Designing a minibinder against a DUF465 domain-containing protein

A lone phenylalanine, set among leucines and basic residues, marked the largely helical binding site on this DUF465 domain-containing protein from Pseudomonadota. All structures and binding effects described here came from computational prediction, and none was measured.

Target sequence: MSDNQAGSLYERIESLKEEHRAIDQELSSIINNPISDDLEIQRLKKRKLFLKDNIVLLESKLLPDITA

Starting binder: MEEEEEEEEDEEDALEDLQYFLKIFKETSQDLAALIVEIENNPGMSDEEKRRRIRQIRRIYRILYNKYRYFYEEVQRRRRRQ

A model of the two together, with the target as the first chain:
């Protein structure tokens, strides 16, 4: 609420976090199912790491610089 | 003539992952560009503040670009191979 100047950045970060959570849920579902595809698991883990890198960069390095 | 092992399923999956990574980079770049426009058009911000914030956004864009450079080159290499 107190930092509307970075609204589009907050929305982008939240969008990335939502996608990261969706991948976490899909991985958890696969782990609970004994019929699993190793290639699909590796794809999901790779995408999760990629999303996390983007989230960390935006939230930890850019957001503080433009809201301080 | 010793050729690399051809794994058709791995190649198709790798291309899909590369396209996903490029999509995320493109979307993030578009949002950073929109943020720059918002800053430029803010009448309550001094020119010095605008310049400082835009410089930080451009620095982050450069970091993102360097991370995704290999993905872009890999997609182009695979397209030439097809």
């Amino acid at each position: 609420m107190s930092d509307n100047q970075a609204g589009s950045l907050y929305e982008r970060i939240e969008s990335l976090k939502e996608e990261h959570r969706a991948i976490d849920q899909e991985l958890s579902s696969i782990i609970n199912n004994p019929i699993s595809d190793d290639l699909e698991i590796q794809r999901l883990k790779k995408r999760k790491l990629f999303l996390k890198d983007n989230i960390v960069l935006l939230e930890s390095k850019l957001l503080p610089d433009i809201t301080a | 003539m010793e050729e690399e092992e051809e794994e058709e399923e791995d190649e198709e999956d790798a291309l899909e992952d590369l396209q996903y990574f490029l999509k995320i980079f493109k979307e993030t770049s578009q949002d950073l560009a929109a943020l720059i426009v918002e800053i430029e058009n803010n009448p309550g911000m001094s020119d010095e503040e605008k310049r400082r914030r835009i410089r930080q956004i451009r620095r982050i864009y450069r970091i993102l670009y360097n991370k995704y450079r290999y993905f872009y080159e890999e997609v182009q290499r695979r397209r030439r191979r097809q």

The 82-residue binder met the target with two helices. The first set acidic side chains against target Arg12, Arg43, Lys46 and Arg47, the second lay along target Leu57 and Leu62, and both touched that phenylalanine, Phe50. Each variant carried binder substitutions made on the working design, the best one up to that point.

The first variant was I24Q/I60L. Ile24 had packed against target Leu16, Phe50 and Leu51, and Ile60 against target Leu57 and Leu62. Predicted binding under this pair was impaired. No reliable pose emerged, perhaps because glutamine brought a polar amide into a hydrophobic patch, though I60L may have contributed.

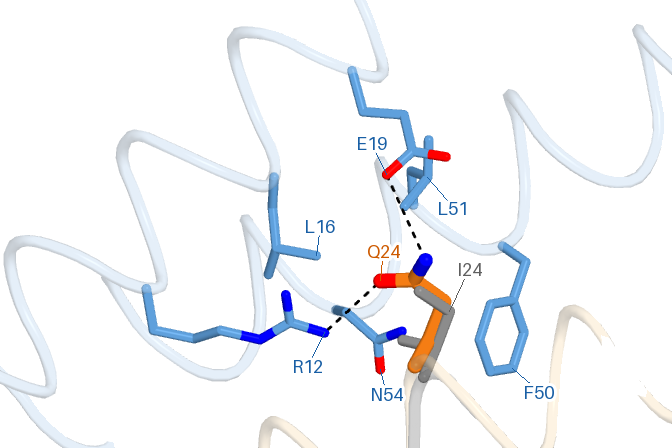
I24Q near target Leu16, Phe50 and Leu51, with the old side chain gray, the new one orange and target residues blue. The close-ups each come from a single predicted structure, whose polar contacts are dashed; the description keeps to bonds found in a majority of the models.

D13W/L35Y replaced residues resting on target Arg43 and Leu9, respectively. Basically, it pushed modelled binding downward. Trp13 lay against target Lys46 and Tyr35 stayed on Leu9, while binder Arg53 lost its hydrogen bond to the target Ile66 backbone. Removing an acid beside a basic patch was one plausible cost.

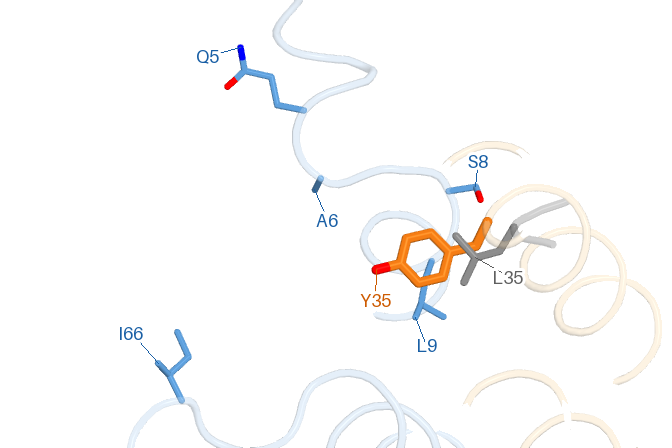
L35Y with target Ser8, Leu9 and Ile66.

In L64A/Y68H, the outgoing leucine had contacted target Leu57 and the tyrosine had grazed target Phe50. On this prediction, the pair would make binding much weaker. The binder could not be placed with confidence, possibly because the smaller side chains left too little hydrophobic surface on its second helix.

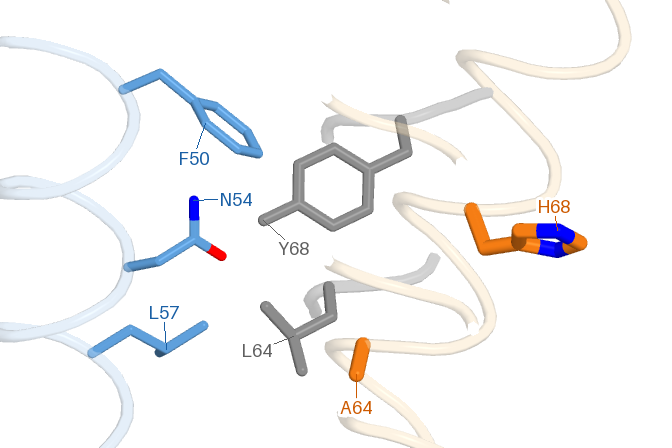
L64A/Y68H with target Phe50, Asn54 and Leu57.

D10A/K23R changed Asp10, which only brushed target Leu39, and Lys23, which had no lasting partner. Computed binding to the target was improved, and this became the working design. Ala10 made no steady contact, but Arg23 formed a salt bridge with target Glu19. Arginine's longer reach may explain the gain, although neither substitution was tried alone.

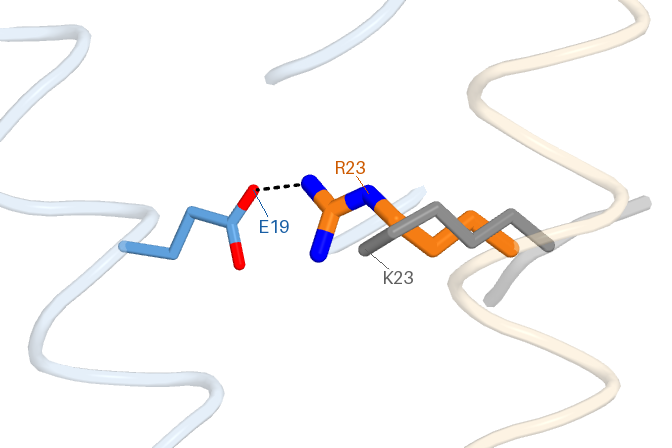
K23R with target Glu19.

F21Q/Q56E altered Phe21, which lay against target Lys46, Arg47 and Phe50, and Gln56, which touched target Asp65. It pushed predicted binding sharply downward. No dependable pose remained. Losing the aromatic ring and placing an acid beside Asp65 could both have hurt.

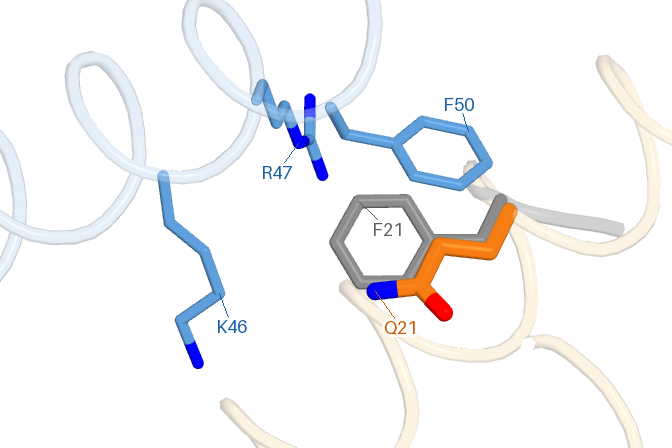
F21Q with target Lys46, Arg47 and Phe50.

E27Q/T28D changed partners of target Arg12: Glu27 had formed a salt bridge with it, and Thr28 had hydrogen-bonded to it while touching target Leu58. By the prediction, binding would be far weaker. The binder's placement became uncertain. Glutamine lacked the charge for that bridge, and aspartate probably suited the neighboring leucine poorly.

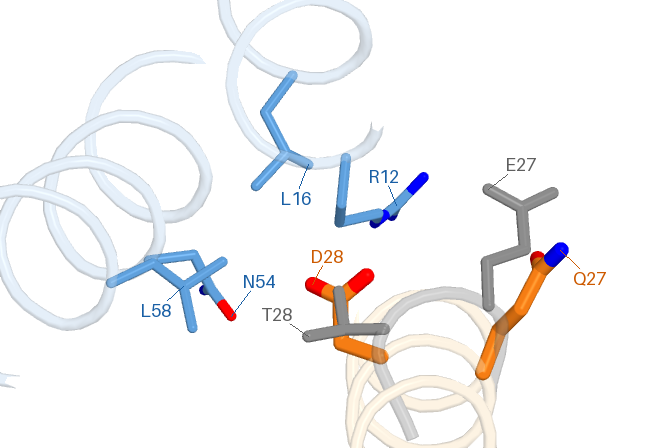
E27Q/T28D laid onto the earlier pose, with target Arg12, Leu16, Asn54 and Leu58.

M45L/K67N replaced a loop methionine touching target Gln5 and a lysine that skimmed target Asp53. Predicted binding was greatly improved, and both substitutions were carried forward. Leu45 had no steady partner, and Asn67 only grazed target Phe50, Asp53 and Leu57. Binder Phe71 gained packing against target Lys46, while binder Arg78 came near that like charge. These contacts did not explain so large a gain.

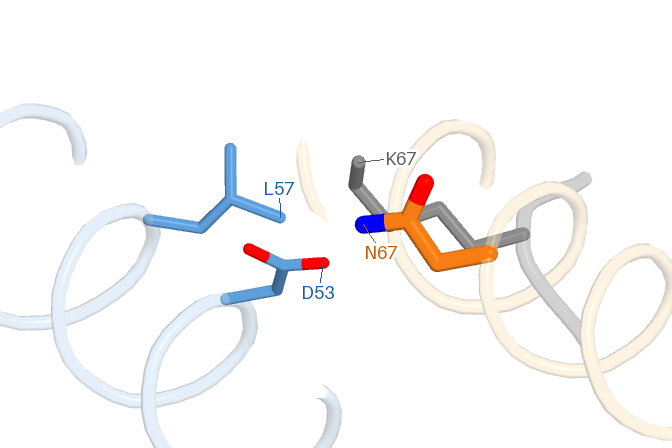
K67N with target Asp53 and Leu57.

In R53M/E74D, the original arginine had hydrogen-bonded to the backbone of target Ile66 and Ala68, and the glutamate had paired with target Lys46. Basically, the variant drove expected binding steeply downward. It gave no trustworthy pose. Methionine's side chain could not donate those hydrogen bonds, and aspartate may have fallen short of the lysine.

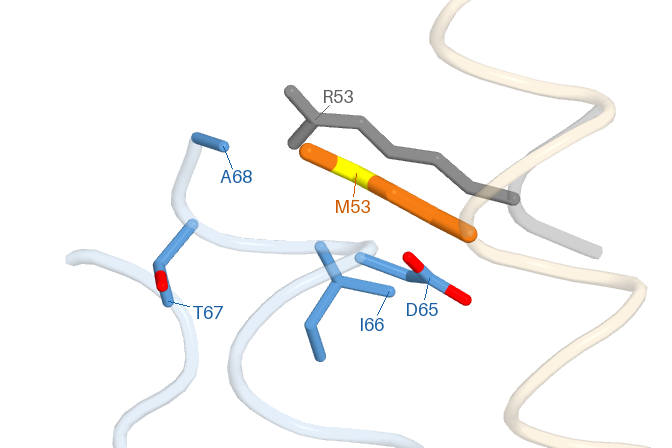
R53M laid onto the earlier pose, with target Asp65 through Ala68.

D13V/I63G removed an aspartate, by then salt-bridged to target Arg43, and an isoleucine resting on target Leu57. As modelled, it would make binding much weaker. No clear pose was found. Beyond the loss of charge and packing, glycine may have loosened the binder's second helix.

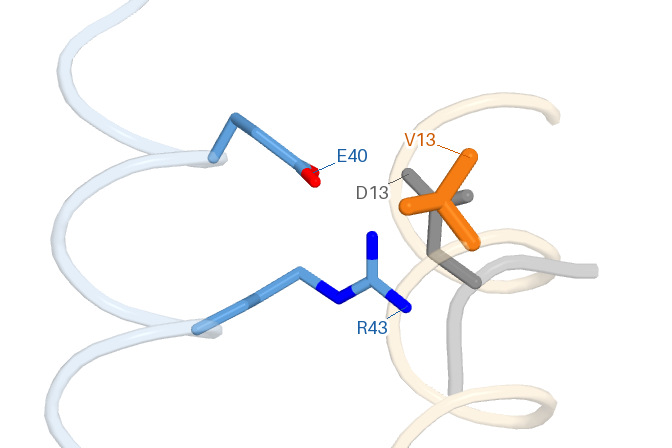
D13V laid onto the earlier pose, with target Glu40 and Arg43.

D13R/Y68G changed the same aspartate along with Tyr68, which now lay against target Phe50. Computed binding was severely impaired. Again the binder had no reliable placement. Arginine probably repelled target Arg43, and glycine gave up both an aromatic ring and helix-forming tendency.

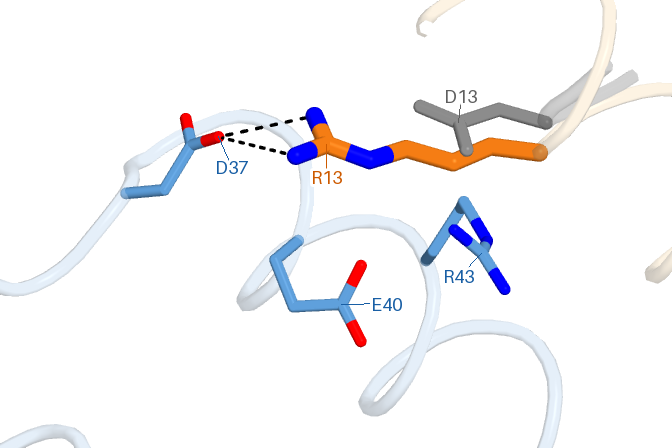
D13R with target Asp37, Glu40 and Arg43.

T28E/D31I replaced residues that both leaned on target Arg12, with Asp31 also making a backbone hydrogen bond to target Ser8. The pair pushed predicted binding far downward. The pose was left unresolved. Glutamate may have been too long for threonine's place, and isoleucine removed a negative charge near the arginine.

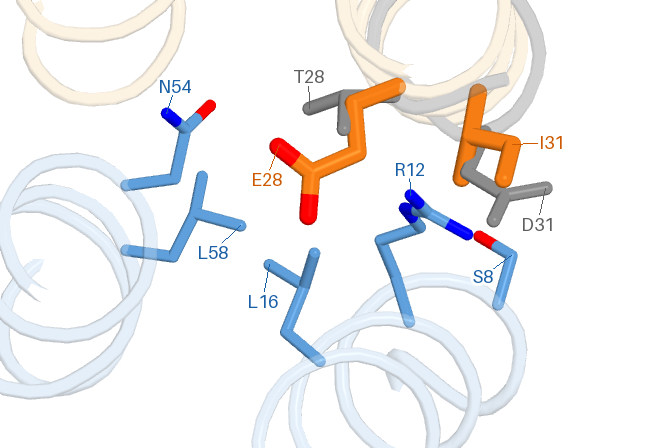
T28E/D31I laid onto the earlier pose, with target Ser8, Arg12 and Leu58.

T28L/E38M exchanged the threonine bonded to target Arg12 and a glutamate hydrogen-bonded to target Ser8 and the Gly7 backbone. On this prediction, it would make binding far weaker. The binder adopted a different pose, with Leu28 on target Arg47 and Met38 on target Glu40. The lost hydrogen bonds had plausibly helped hold the first helix in register.

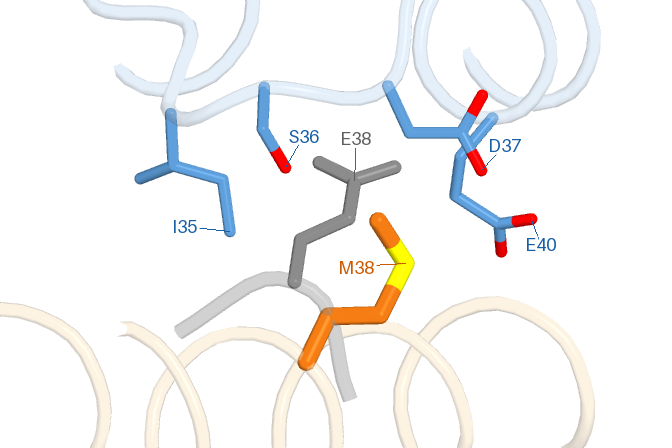
E38M with target Ile35, Ser36, Asp37 and Glu40, the earlier binder laid onto the variant's pose.

D31I/Q56L changed the aspartate beside target Ser8 and Arg12 and the glutamine on target Asp65. Modelled binding was heavily impaired. Ile31 still touched Arg12, and Leu56 met target Leu62 and Asp65. However, binder Thr28 switched its hydrogen bond from Arg12 to target Asn54, and binder Glu38 lost its bond to Ser8. The added packing apparently could not offset the disturbed polar network.

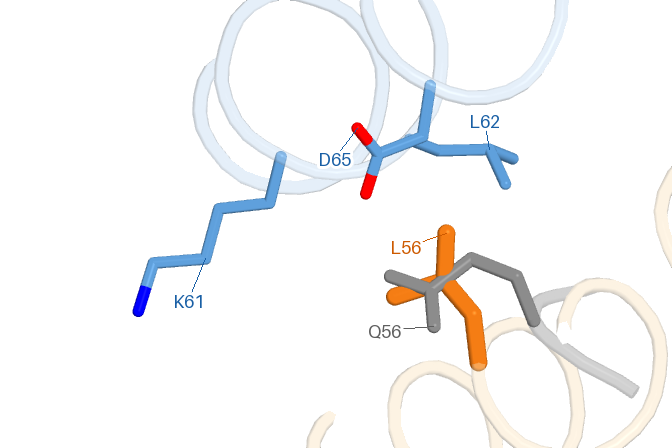
Q56L with target Lys61, Leu62 and Asp65.

In Y20W/F21Y, Tyr20 had hydrogen-bonded to target Glu19 and touched target Arg47, while Phe21 had covered target Lys46, Arg47 and Phe50. Basically, the pair pushed predicted binding upward, and it joined the working design. Trp20 spread across target Arg47, Phe50 and Leu51, and Tyr21 kept Arg47 and Phe50. The broader indole ring may have outweighed the lost hydrogen bond, though its contribution was not isolated.

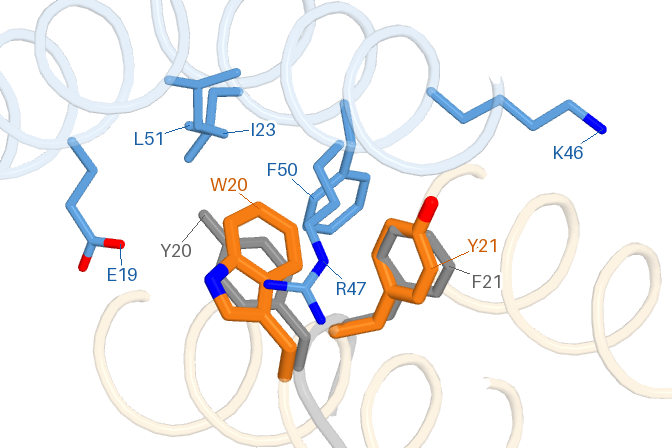
Y20W/F21Y with target Glu19, Arg47, Phe50 and Leu51.

E38Y/F71L replaced the glutamate at target Gln5 and Ser8 and a phenylalanine spanning target Lys46, Leu49 and Phe50. As computed, it would make binding weaker. Tyr38 kept only Gln5 and Leu71 only Phe50, and binder Leu35 left target Leu9. Lost hydrogen bonding and thinner packing were both likely costs.

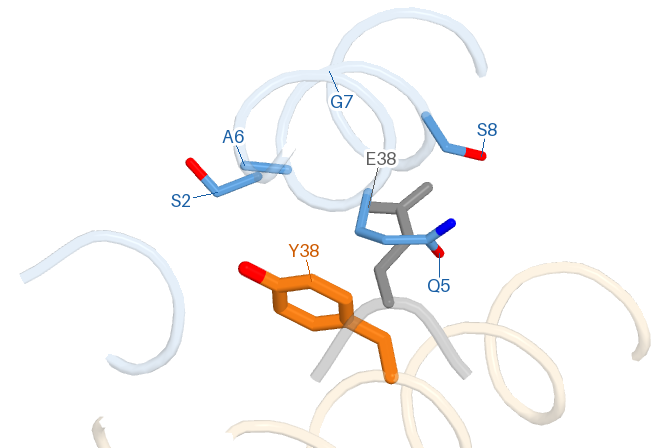
E38Y with target Gln5, Gly7 and Ser8.

D31S/R53I altered the aspartate against target Arg12 and the arginine holding the backbone of target Ile66 and Ala68. Expected binding was badly impaired. No convincing pose emerged, perhaps because serine lacked the charge to complement Arg12 and isoleucine's side chain could not hydrogen-bond to the target's tail.

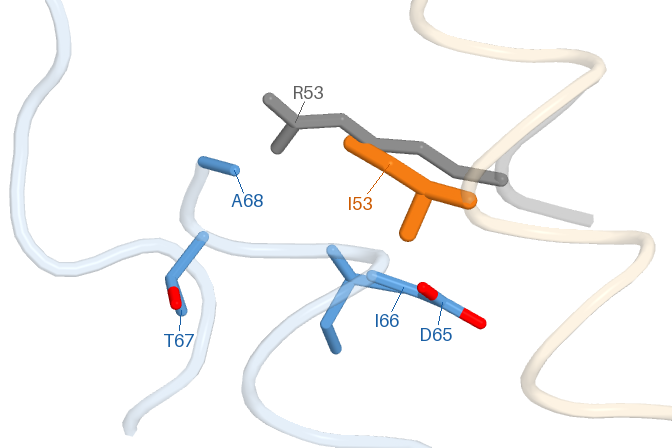
R53I laid onto the earlier pose, with target Asp65 through Ala68.

I24L/R53V changed that arginine again, together with the isoleucine on target Phe50 and Leu51. It sent predicted binding sharply downward. The binder could not be reliably positioned. As with the other Arg53 replacements, missing hydrogen bonds were a likely cause, so the effect of leucine itself remained unknown.

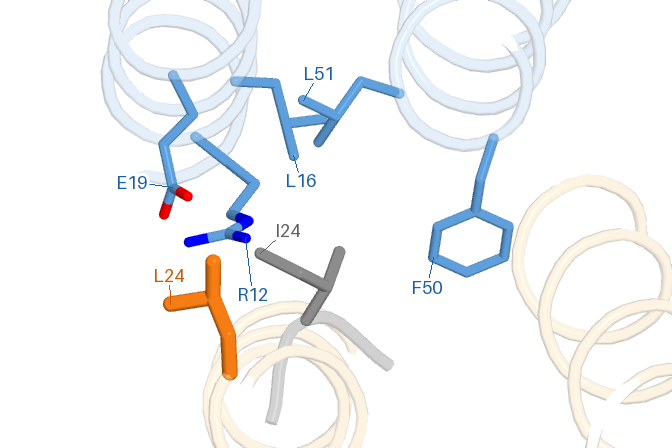
I24L laid onto the earlier pose, with target Leu16, Phe50 and Leu51.

Y21F/E38K replaced the tyrosine on target Arg47 and Phe50 and the glutamate bonded to target Ser8. On this prediction, binding would be much weaker. In an altered pose, Phe21 met target Asn54 and Leu57, and Lys38 formed salt bridges with target Asp38 and Glu40. Since Phe21 had suited the original pose in earlier designs, the charge reversal seemed the likelier cause.

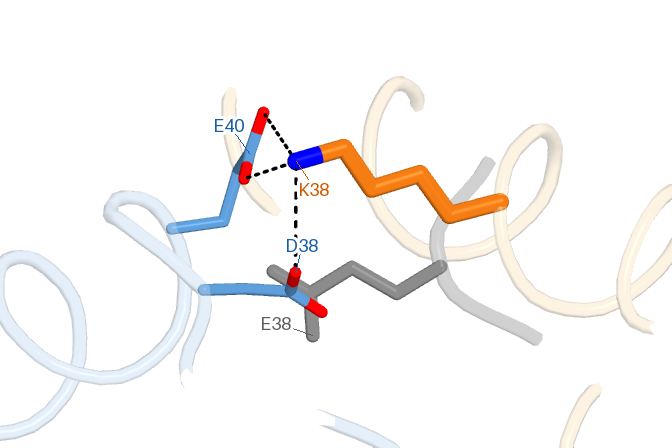
E38K with target Asp38 and Glu40, the earlier binder laid onto the variant's pose.

The best design overall carried D10A/Y20W/F21Y/K23R/M45L/K67N. It had a confidently modelled interface and was predicted to bind far better than the starting binder.

Final binder: MEEEEEEEEAEEDALEDLQWYLRIFKETSQDLAALIVEIENNPGLSDEEKRRRIRQIRRIYRILYNNYRYFYEEVQRRRRRQ

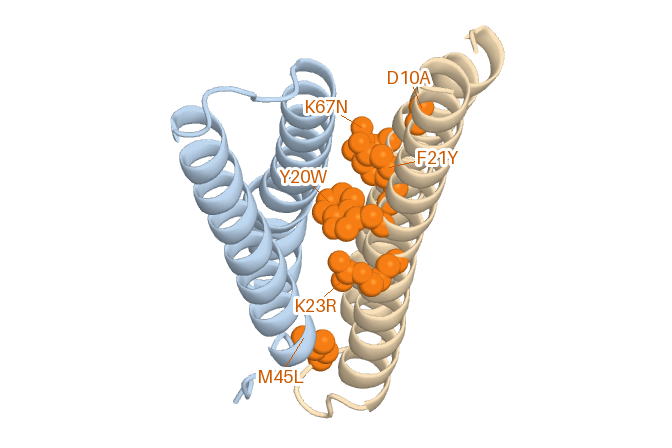
The final complex, with the target pale blue, the binder pale orange and side chains that differ from the start as orange spheres.

The predictions favored a hydrophobic center with polar anchors around it, although paired substitutions left individual contributions uncertain. Around target Phe50, they preferred aromatic rings at binder positions 20, 21, 68 and 71, with isoleucine at 24. Binder Ile60, Ile63 and Leu64 supplied aliphatic bulk along target Leu57 and Leu62. Acids at binder positions 13, 17 and 74 complemented target Arg43, Lys46 and Arg47, while binder Glu27, Thr28, Asp31 and Glu38 formed the polar network at target Arg12 and Ser8. Arginine was favored at binder position 23, facing target Glu19, and at 53, holding the target's C-terminal backbone. Binder Leu45 and Asn67 were favored together, for reasons that stayed unclear.

The predictions disfavored making the central side chains smaller or strongly polar, putting glycine in the second helix, and removing or reversing the anchoring charges. Variants that traded the polar residues at binder positions 28, 31, 38 or 53 for hydrophobic ones were consistently predicted to bind less well, even when new packing appeared.